Mutating a nanobody against the MsrB domain of Streptococcus pyogenes MsrA/MsrB

The target was the MsrB domain of peptide methionine sulfoxide reductase MsrA/MsrB from Streptococcus pyogenes serotype M3: ATEIKAKLSADEYRVTQKNETEKAFSNRYWDSFDAGIYVDVVTGEPLFSSKDKFESGCGWPSFSRPISPDVVRYKEDKSFNMTRTEVRSRSGNSHLGHVFTDGPKDQGGLRYCINSLSITFIPK

The starting binder was a nanobody (VHH): EVQLVESGGGLVKPGGSLRLSCAASGFTFSDYIFAWFRQAPGKEREFVSAITDEGNPHYVDSVKGRFTISRDNAKNSLYLQMNSLRAEDTAVYYCAARELDDGEYMLFRYWGQGTLVTVSS

This is the structural model for those sequences.
């Protein structure tokens, strides 16, 4: 925890380690579609590709799938009298966001709604 | 019961204008983020524009400078002013709403039935 805290900005720490949420439409990547990959802000492990990014209107970056199925972990979240599936990174155990089933049907139907502060963009 | 009802769609020539309205009832309008989505024939529904509870608008690039989203909290109504319309804007336009209390749970929970906009010569 102390080593991670020294590595991350205060905002990155709160989102990745304390499961706090960024403000919709006021985060770094929600409307960016530059070519490249998104890596775990804690470990640098690749998590998402720009090829899988789409505009969902949710106000956060949205992806149809992770870059590989093994890089993320899932946890049930029953807050707000709803069942949601939290997505965490395998390598950093970082809170990333949530996955929903309202994504593009031709890409598997999933929408990974991800906090910008949990990822860093590496251009192609 | 929550209801969203769109109106204002119709047939318009390229370069023309339309104003869409969405009348909302059954909730405290000022506590919601609203959006317009559209679905062209044979395509997936896509995001067009959103407006926050504070009134800050957001647009996809393809409509920036042509479309203006607005809200009137006193009339419980959401609007989309569409100018310089193009054939590719032809779609059913949907009004959608979501609560701020959902945190990251970013589902637009409430949807209208849609209003058809056809842009054709």
């Amino acid at each position: 925890a102390t080593e991670i805290k020294a590595k991350l900005s205060a905002d990155e720490y709160r989102v990745t380690q304390k499961n706090e949420t960024e403000k919709a439409f006021s985060n770094r990547y929600w409307d960016s579609f530059d070519a490249g990959i998104y890596v775990d802000v804690v470990t640098g492990e690749p998590l998402f590709s720009s090829k899988d990014k789409f505009e969902s209107g949710c106000g956060w970056p949205s992806f149809s799938r992770p870059i590989s199925p093994d890089v993320v972990r899932y946890k049930e979240d029953k807050s707000f009298n709803m069942t949601r599936t939290e997505v965490r990174s395998r390598s950093g155990n970082s809170h990333l966001g949530h996955v929903f089933t309202d994504g593009p049907k031709d890409q598997g139907g999933l929408r990974y709604c991800i906090n910008s502060l949990s990822i860093t963009f590496i251009p192609k | 019961e929550v209801q969203l009802v769109e109106s204002g769609g119709g047939l318009v020539k390229p370069g023309g204008s339309l104003r869409l309205s969405c009348a909302a009832s059954g909730f405290t309008f000022s506590d919601y983020i609203f959006a317009w989505f559209r679905q062209a024939p044979g395509k997936e529904r896509e995001f067009v524009s959103a407006i926050t509870d504070e009134g800050n608008p957001h647009y996809v690039d393809s409509v920036k400078g042509r479309f203006t989203i607005s809200r009137d909290n006193a009339k419980n109504s959401l609007y989309l002013q569409m100018n310089s319309l193009r054939a590719e804007d032809t779609a059913v336009y949907y009004c959608a709403a979501r609560e701020l209390d959902d945190g990251e749970y970013m589902l637009f929970r409430y949807w209208g039935q849609g209003t058809l906009v056809t842009v054709s010569s």

The site on the target combined strand residues, including Arg84, Gly97, His98, Phe100, Arg111 and Cys113, with loops carrying Thr21, Lys23, Phe25, Trp30, Gly57, Cys58, Trp60, Phe80 and Asn115. It thus offered aromatic surfaces, positive charges and hydrogen-bonding groups. Residues are numbered sequentially along each chain, without an antibody numbering scheme.

All structures and outcomes here were computed rather than measured, with effects on binding inferred from modelled interfaces. Each variant was made from the best design so far, called the template, and compared with it. The first template was the starting nanobody, which could not be placed reliably on the target.

H58W+Y105W+M106W was predicted to bind more weakly. It put tryptophan, the bulkiest side chain, at one position in the binder's CDR2 loop and two in its CDR3 loop. The placement remained uncertain, so no particular contact could be blamed.

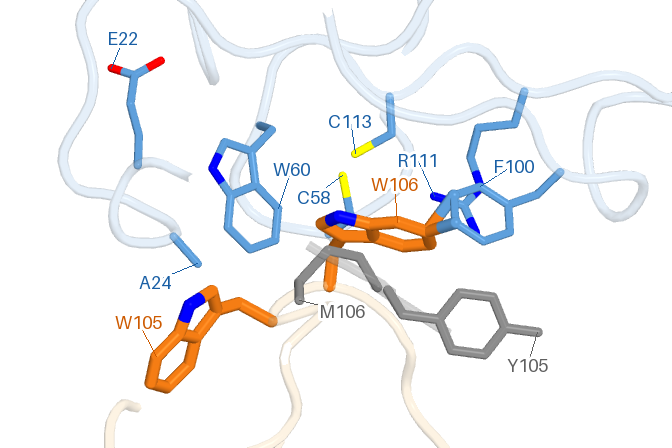
M106W and Y105W near target Cys58, Trp60, Phe100 and Arg111, with old side chains in gray, new ones in orange and target residues in blue. The close-ups each come from a single predicted structure, whose polar contacts are dashed; the discussion ignores those that don't recur across predictions.

E104Q was expected to make little difference. Glutamine kept roughly the shape of this CDR3 glutamate while removing its charge. The binder still lacked a dependable position, and the mutation was not kept.

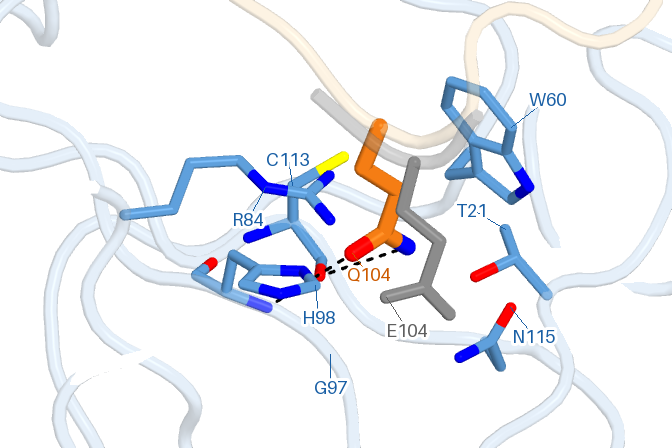
E104Q near target Thr21, Trp60, Arg84 and His98.

D102W+E104Y+M106D was expected to hurt. Two acidic CDR3 residues became aromatic, and a methionine became acidic. The modelled complex was too uncertain to show why this fared poorly.

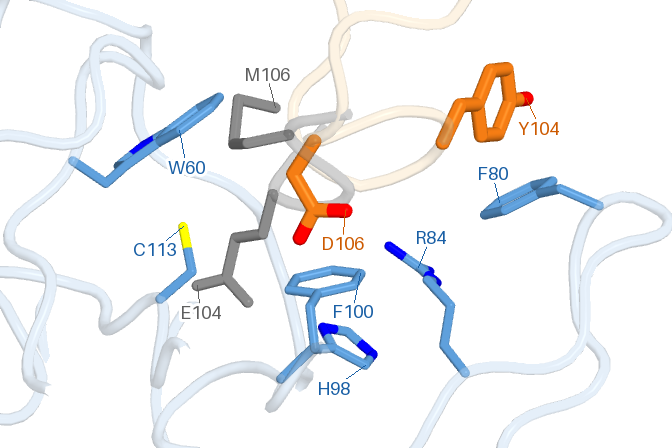
E104Y and M106D, with the old binder laid onto the new pose, near target Trp60, Phe80, Arg84 and Phe100.

M106P gave weaker predicted binding. Proline restricts the backbone and removes its amide hydrogen, which may not have suited this point in CDR3, though there were no reliable contacts to support that reading.

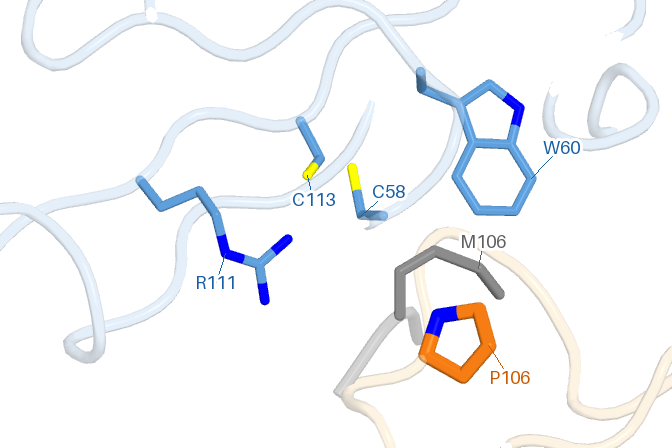
M106P near target Cys58, Trp60, Arg111 and Cys113.

With A50M+M106I+L107Y, the nanobody was predicted to bind more weakly. A small CDR2 residue grew, while CDR3 received a branched side chain and an aromatic ring. No clear binding mode emerged to explain the loss.

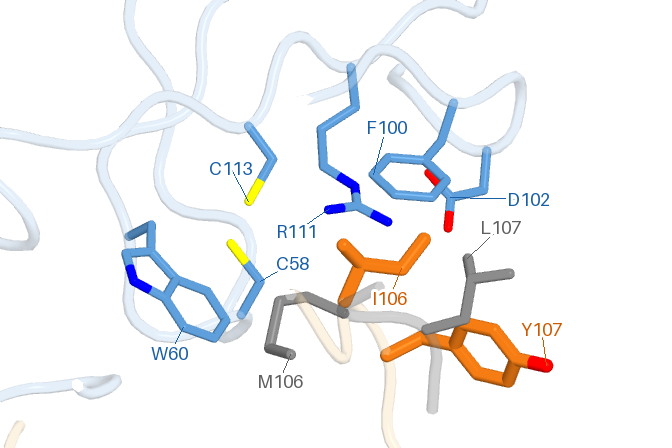
M106I and L107Y near target Trp60, Phe100, Asp102 and Arg111.

R98W+D102E+R109I was expected to hurt binding. It exchanged two CDR3 arginines for hydrophobic residues and lengthened an acidic side chain. The loop became more negative, but its position on the target stayed unresolved.

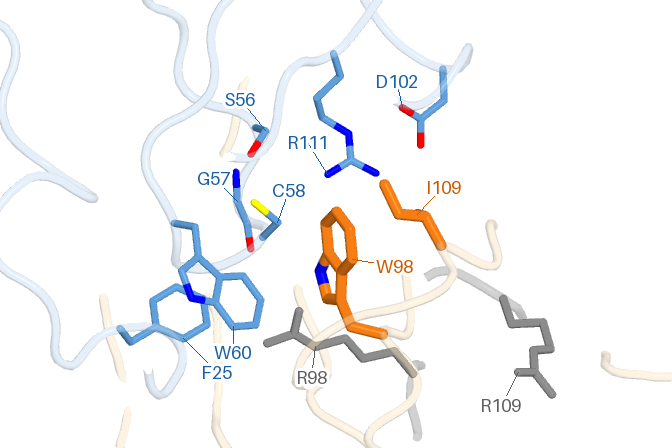
R98W and R109I near target Phe25, Gly57, Cys58 and Trp60.

H58I weakened predicted binding. It replaced a polar ring in CDR2 with a branched hydrocarbon. Because the mutation came alone, it suggested that the histidine was useful, even though its partners could not yet be assigned.

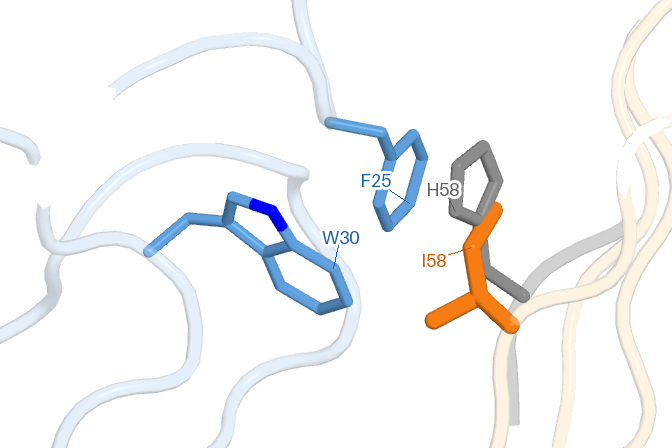
H58I beside target Phe25 and Trp30.

D101W was predicted to bind more weakly. A large ring replaced a small CDR3 acid without settling the complex, leaving the cause unknown. The starting nanobody remained the template.

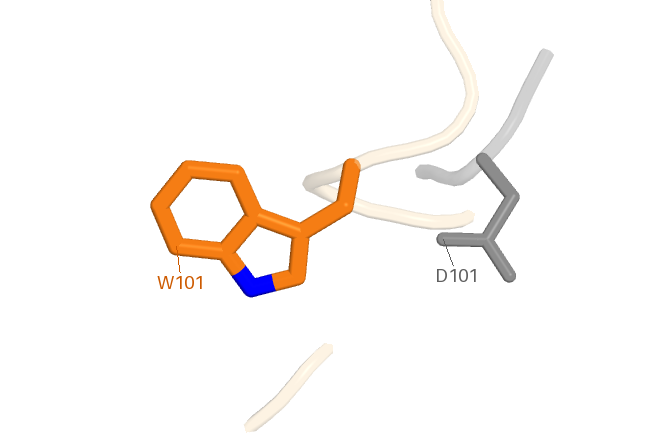
D101W, with no target residue close enough to be drawn.

D102Y+L107P+F108Y was expected to help slightly. The model now placed the binder well enough for its CDR3 contacts to be read. Binder Tyr102 lay against target Phe80, binder Pro107 rested on target Phe100, and binder Tyr108 both touched target Gly57 and hydrogen-bonded to its backbone. Rings plausibly suited the target's phenylalanines, and tyrosine supplied a hydroxyl that the old Phe108 lacked. No single mutation could take the credit, and all three entered the template.

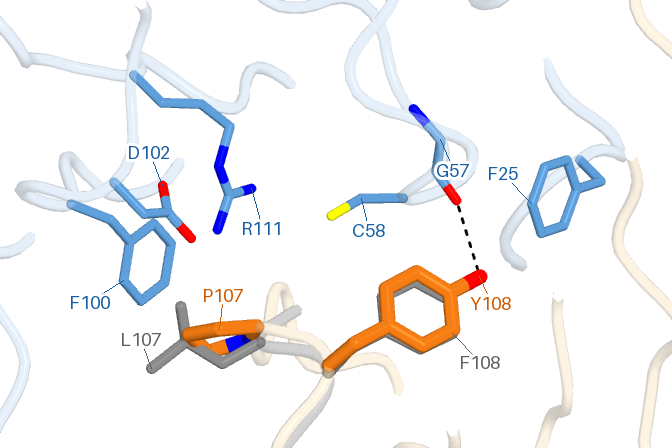
L107P and F108Y near target Gly57, Cys58, Phe100 and Arg111.

H58V+Y105H+Y108S was expected to hurt. In the template, binder His58 leaned on target Phe25 and Trp30, binder Tyr105 sat in a pocket that included target Trp60, His98 and Cys113, and binder Tyr108 held the backbone of target Gly57. With all three changed, the placement became unreliable again, and their separate effects could not be told apart.

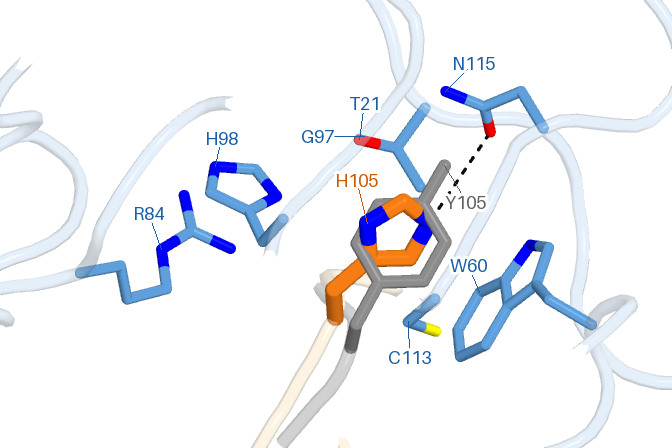
Y105H near target Trp60, His98, Cys113 and Asn115.

H58Y+D101L+E104P was predicted to bind slightly more weakly. Binder Asp101 had lacked a steady partner, but binder Glu104 had formed a salt bridge with target Arg84 and lain against target Phe80 and Met82. Removing that charge, or altering the ring at binder position 58, may have mattered. The variant's own pose was too uncertain to decide.

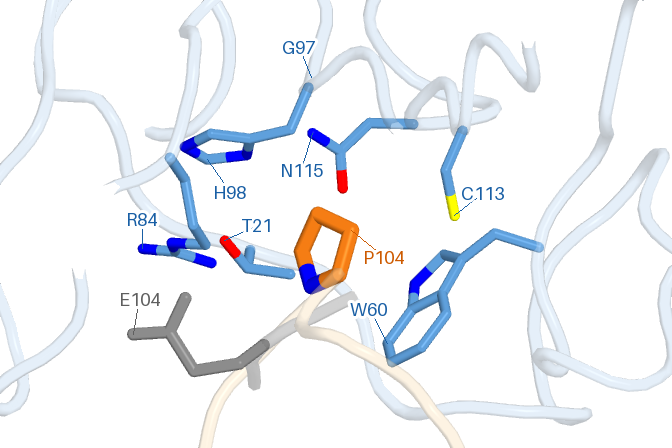
E104P near target Thr21, Trp60 and Arg84.

Y105H alone was predicted to bind more tightly. The old tyrosine had contacted target Thr21, Trp60, Gly97, His98, Phe100 and Cys113 and hydrogen-bonded to target Asn115. Histidine kept these contacts and added hydrogen bonds to target His98 and the backbone of target Cys113, while its own backbone bonded to target Arg84. Elsewhere, binder Arg98 reached target Trp60, and binder Pro107 reached target Met82.

The smaller ring, whose nitrogens can donate and accept hydrogen bonds, probably matched this partly polar pocket better. The result also suggested that the earlier loss with H58V+Y105H+Y108S had involved one or both of the other mutations. Y105H was carried forward.

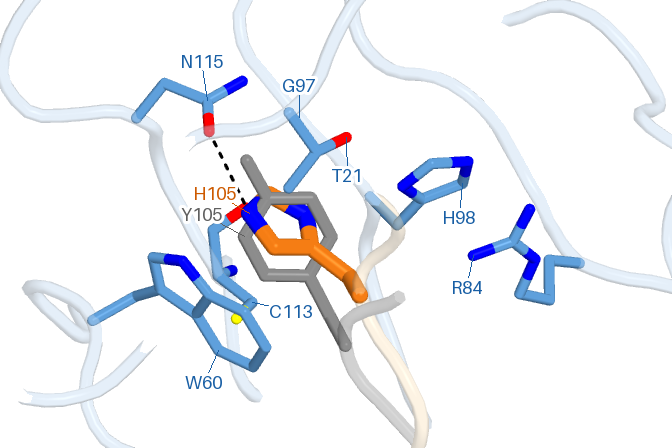
Y105H among target Thr21, Trp60, Arg84, His98, Cys113 and Asn115.

H105L was expected to hurt. Leucine still touched target Thr21, Trp60, Gly97 and Cys113, but it lost the histidine's hydrogen bonds and its packing against target His98, Phe100 and Ile114. Binder Glu104 gave up target Phe80 and its salt bridge to target Arg84, bonding to target Thr21 instead, while binder Asp101 took over the bridge. Hydrophobic bulk alone apparently did not satisfy the pocket.

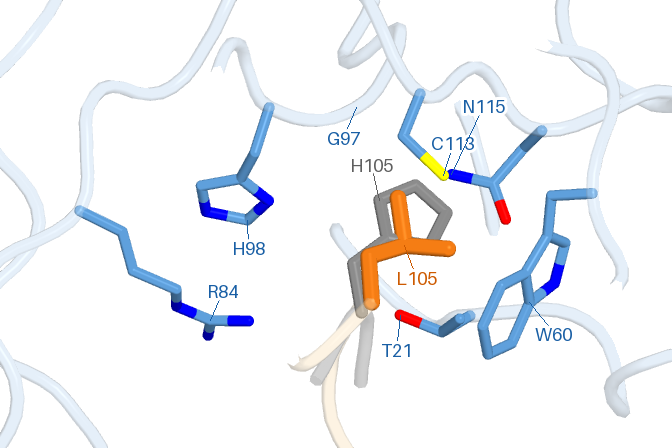
H105L among target Thr21, Trp60, Gly97, His98 and Cys113.

P57G+R98M+M106S tightened predicted binding. Binder position 57, in CDR2, had no lasting target contact before or after. Binder Met98 kept the arginine's packing against target Cys58 and Trp60, though not its hydrogen bond to the Cys58 backbone. At binder position 106, contact with target Met82 gave way to a bond from the serine's backbone to target Arg111.

Elsewhere, binder Ile33, Tyr102 and Glu104 picked up contacts with target Phe25, Phe80 and Thr21, respectively. Binder Gly103 lost its bond to target Thr21, and binder His105 lost target Ile114 and its bond to the target Cys113 backbone. The loops may have seated better overall, but the cause was not isolated. All three mutations joined the template.

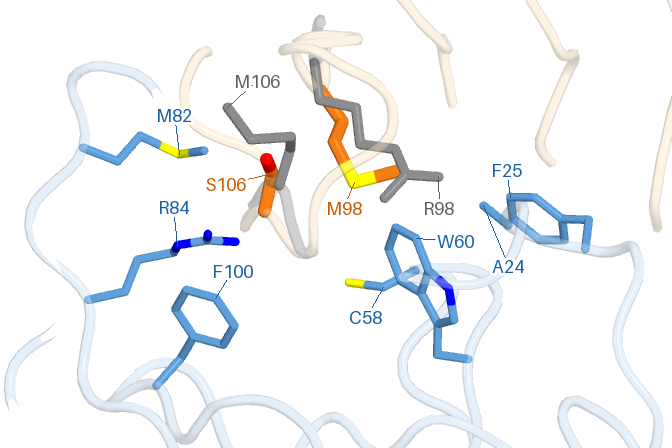
R98M and M106S near target Cys58, Trp60, Met82 and Phe100.

M98W+D101L+E104P was predicted to bind far more weakly. Binder Trp98 touched target Ala24 and Trp60 but left Cys58, and binder Leu101 only grazed target Phe80. Binder Pro104 still packed against the target and made a backbone bond to target Arg84, but the glutamate's salt bridge and its bond to target Thr21 were gone. Binder Ile33 and Tyr102 lost their phenylalanine partners, and binder His105 lost its backbone bond to target Arg84. Lost charge, added bulk and a stiffer loop could all have contributed.

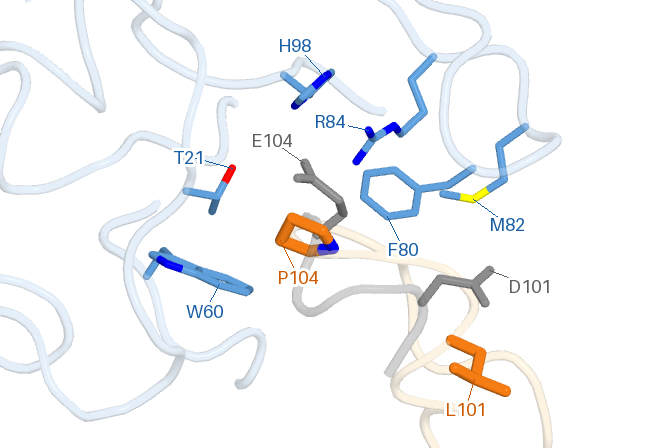
E104P and D101L near target Thr21, Phe80, Met82 and Arg84.

E54D+E104P+H105M was expected to hurt binding. The shorter acid at binder position 54 preserved the CDR2 salt bridge to target Lys23. Proline again removed the bridge to target Arg84, and binder Met105 occupied the pocket without the histidine's hydrogen bonds. Binder Thr52 gained contact with target Phe25, but binder Met98, Tyr102 and Ser106 lost contacts with target Trp60, Phe80 and Arg111, respectively. The CDR3 mutations therefore seemed the likelier cause.

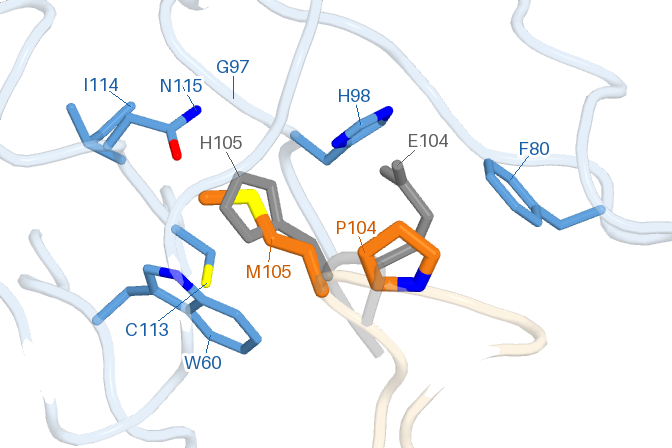
H105M and E104P near target Trp60, Phe80, His98, Cys113 and Asn115.

L100D was predicted to bind slightly more tightly. Neither side chain at this CDR3 position had a steady target partner, while binder Met98 lost target Trp60 and binder Glu104 lost target Met82, so the contacts did not explain the gain. The mutation was kept in the template.

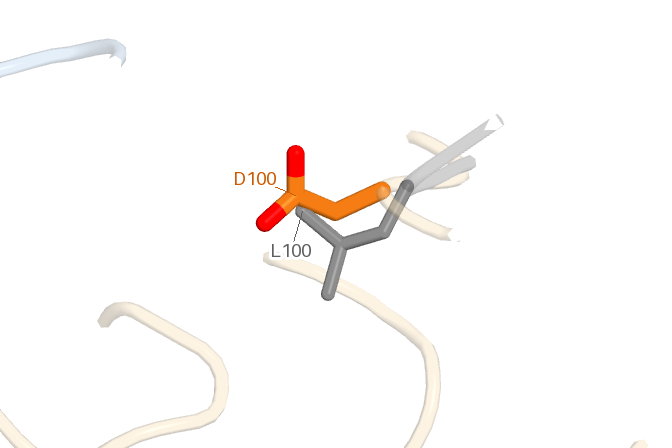
L100D, with no target residue near enough to be shown.

T52D left predicted binding about the same. The CDR2 threonine had only brushed target Phe25, and aspartate made no lasting contact. Binder Met98 and Glu104 recovered target Trp60 and Met82, and binder Tyr102 hydrogen-bonded to target Asn81, yet these additions brought no clear benefit. The template was unchanged.

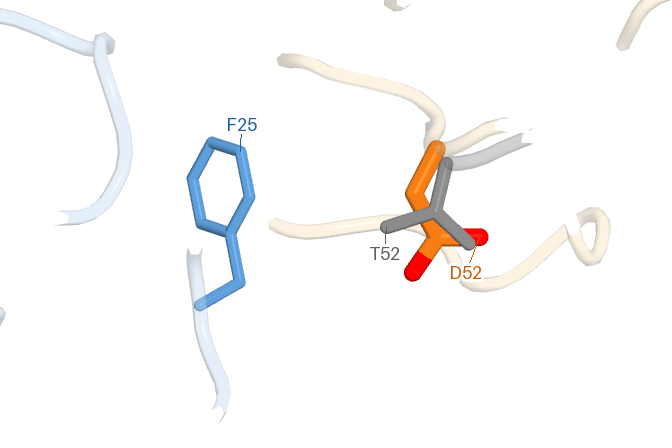
T52D beside target Phe25.

Y102I was expected to hurt. Isoleucine still met target Phe80, but binder His105 no longer packed against target His98, and binder Ser106 lost its backbone bond to target Arg111. The tyrosine ring may have helped hold the neighbouring stretch of CDR3 in place, and it was retained.

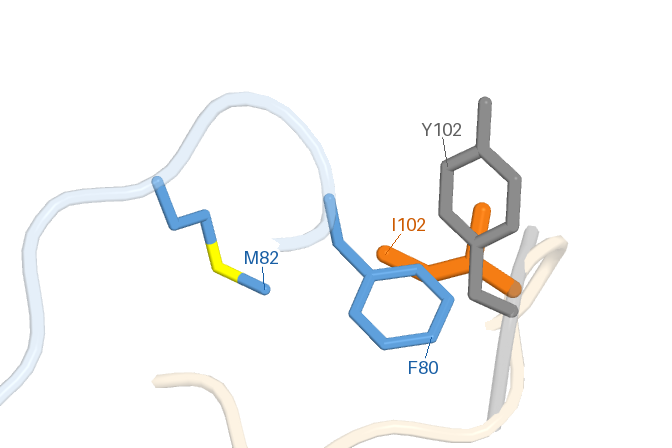
Y102I beside target Phe80 and Met82.

The best design overall carried P57G+R98M+L100D+D102Y+Y105H+M106S+L107P+F108Y. It was predicted to bind far more tightly than the starting nanobody, although its interface was modelled with only moderate confidence.

Its sequence was: EVQLVESGGGLVKPGGSLRLSCAASGFTFSDYIFAWFRQAPGKEREFVSAITDEGNGHYVDSVKGRFTISRDNAKNSLYLQMNSLRAEDTAVYYCAAMEDDYGEHSPYRYWGQGTLVTVSS

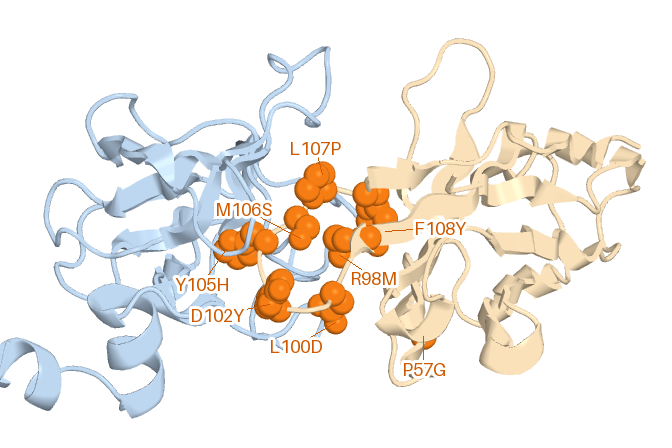
The whole final complex, with the target in pale blue, the binder in pale orange and side chains that differ from the start as orange spheres.

For this target, the predictions favored an interface carried mainly by CDR3. At binder position 105 they preferred histidine to tyrosine or leucine, probably because a compact polar ring could pack against target Trp60 while bonding to target His98 and Asn115. Beside it, the best designs kept acidic Glu104 facing target Arg84 and aromatic Tyr102 on target Phe80. They also placed the binder's flexible Met98 on target Cys58, small Ser106 by target Arg111, Pro107 on target Phe100 and Tyr108 at the backbone of target Gly57, although these four arrived only in combinations.

Outside CDR3, the favored model covered target Phe25 with binder Ile33, Ala50 and His58, and paired an acid at binder position 54 with target Lys23. In the framework, binder Phe47 met target Glu55 and Gly57, while binder Glu44 bonded to the backbone of target Lys105 and Asp106 despite the latter's like charge. The predictions argued against aliphatic side chains at binder positions 102 and 105 and against replacing binder His58. Every variant that added tryptophan or put proline at binder position 104 was also expected to hurt, though most of that evidence came from combined mutations.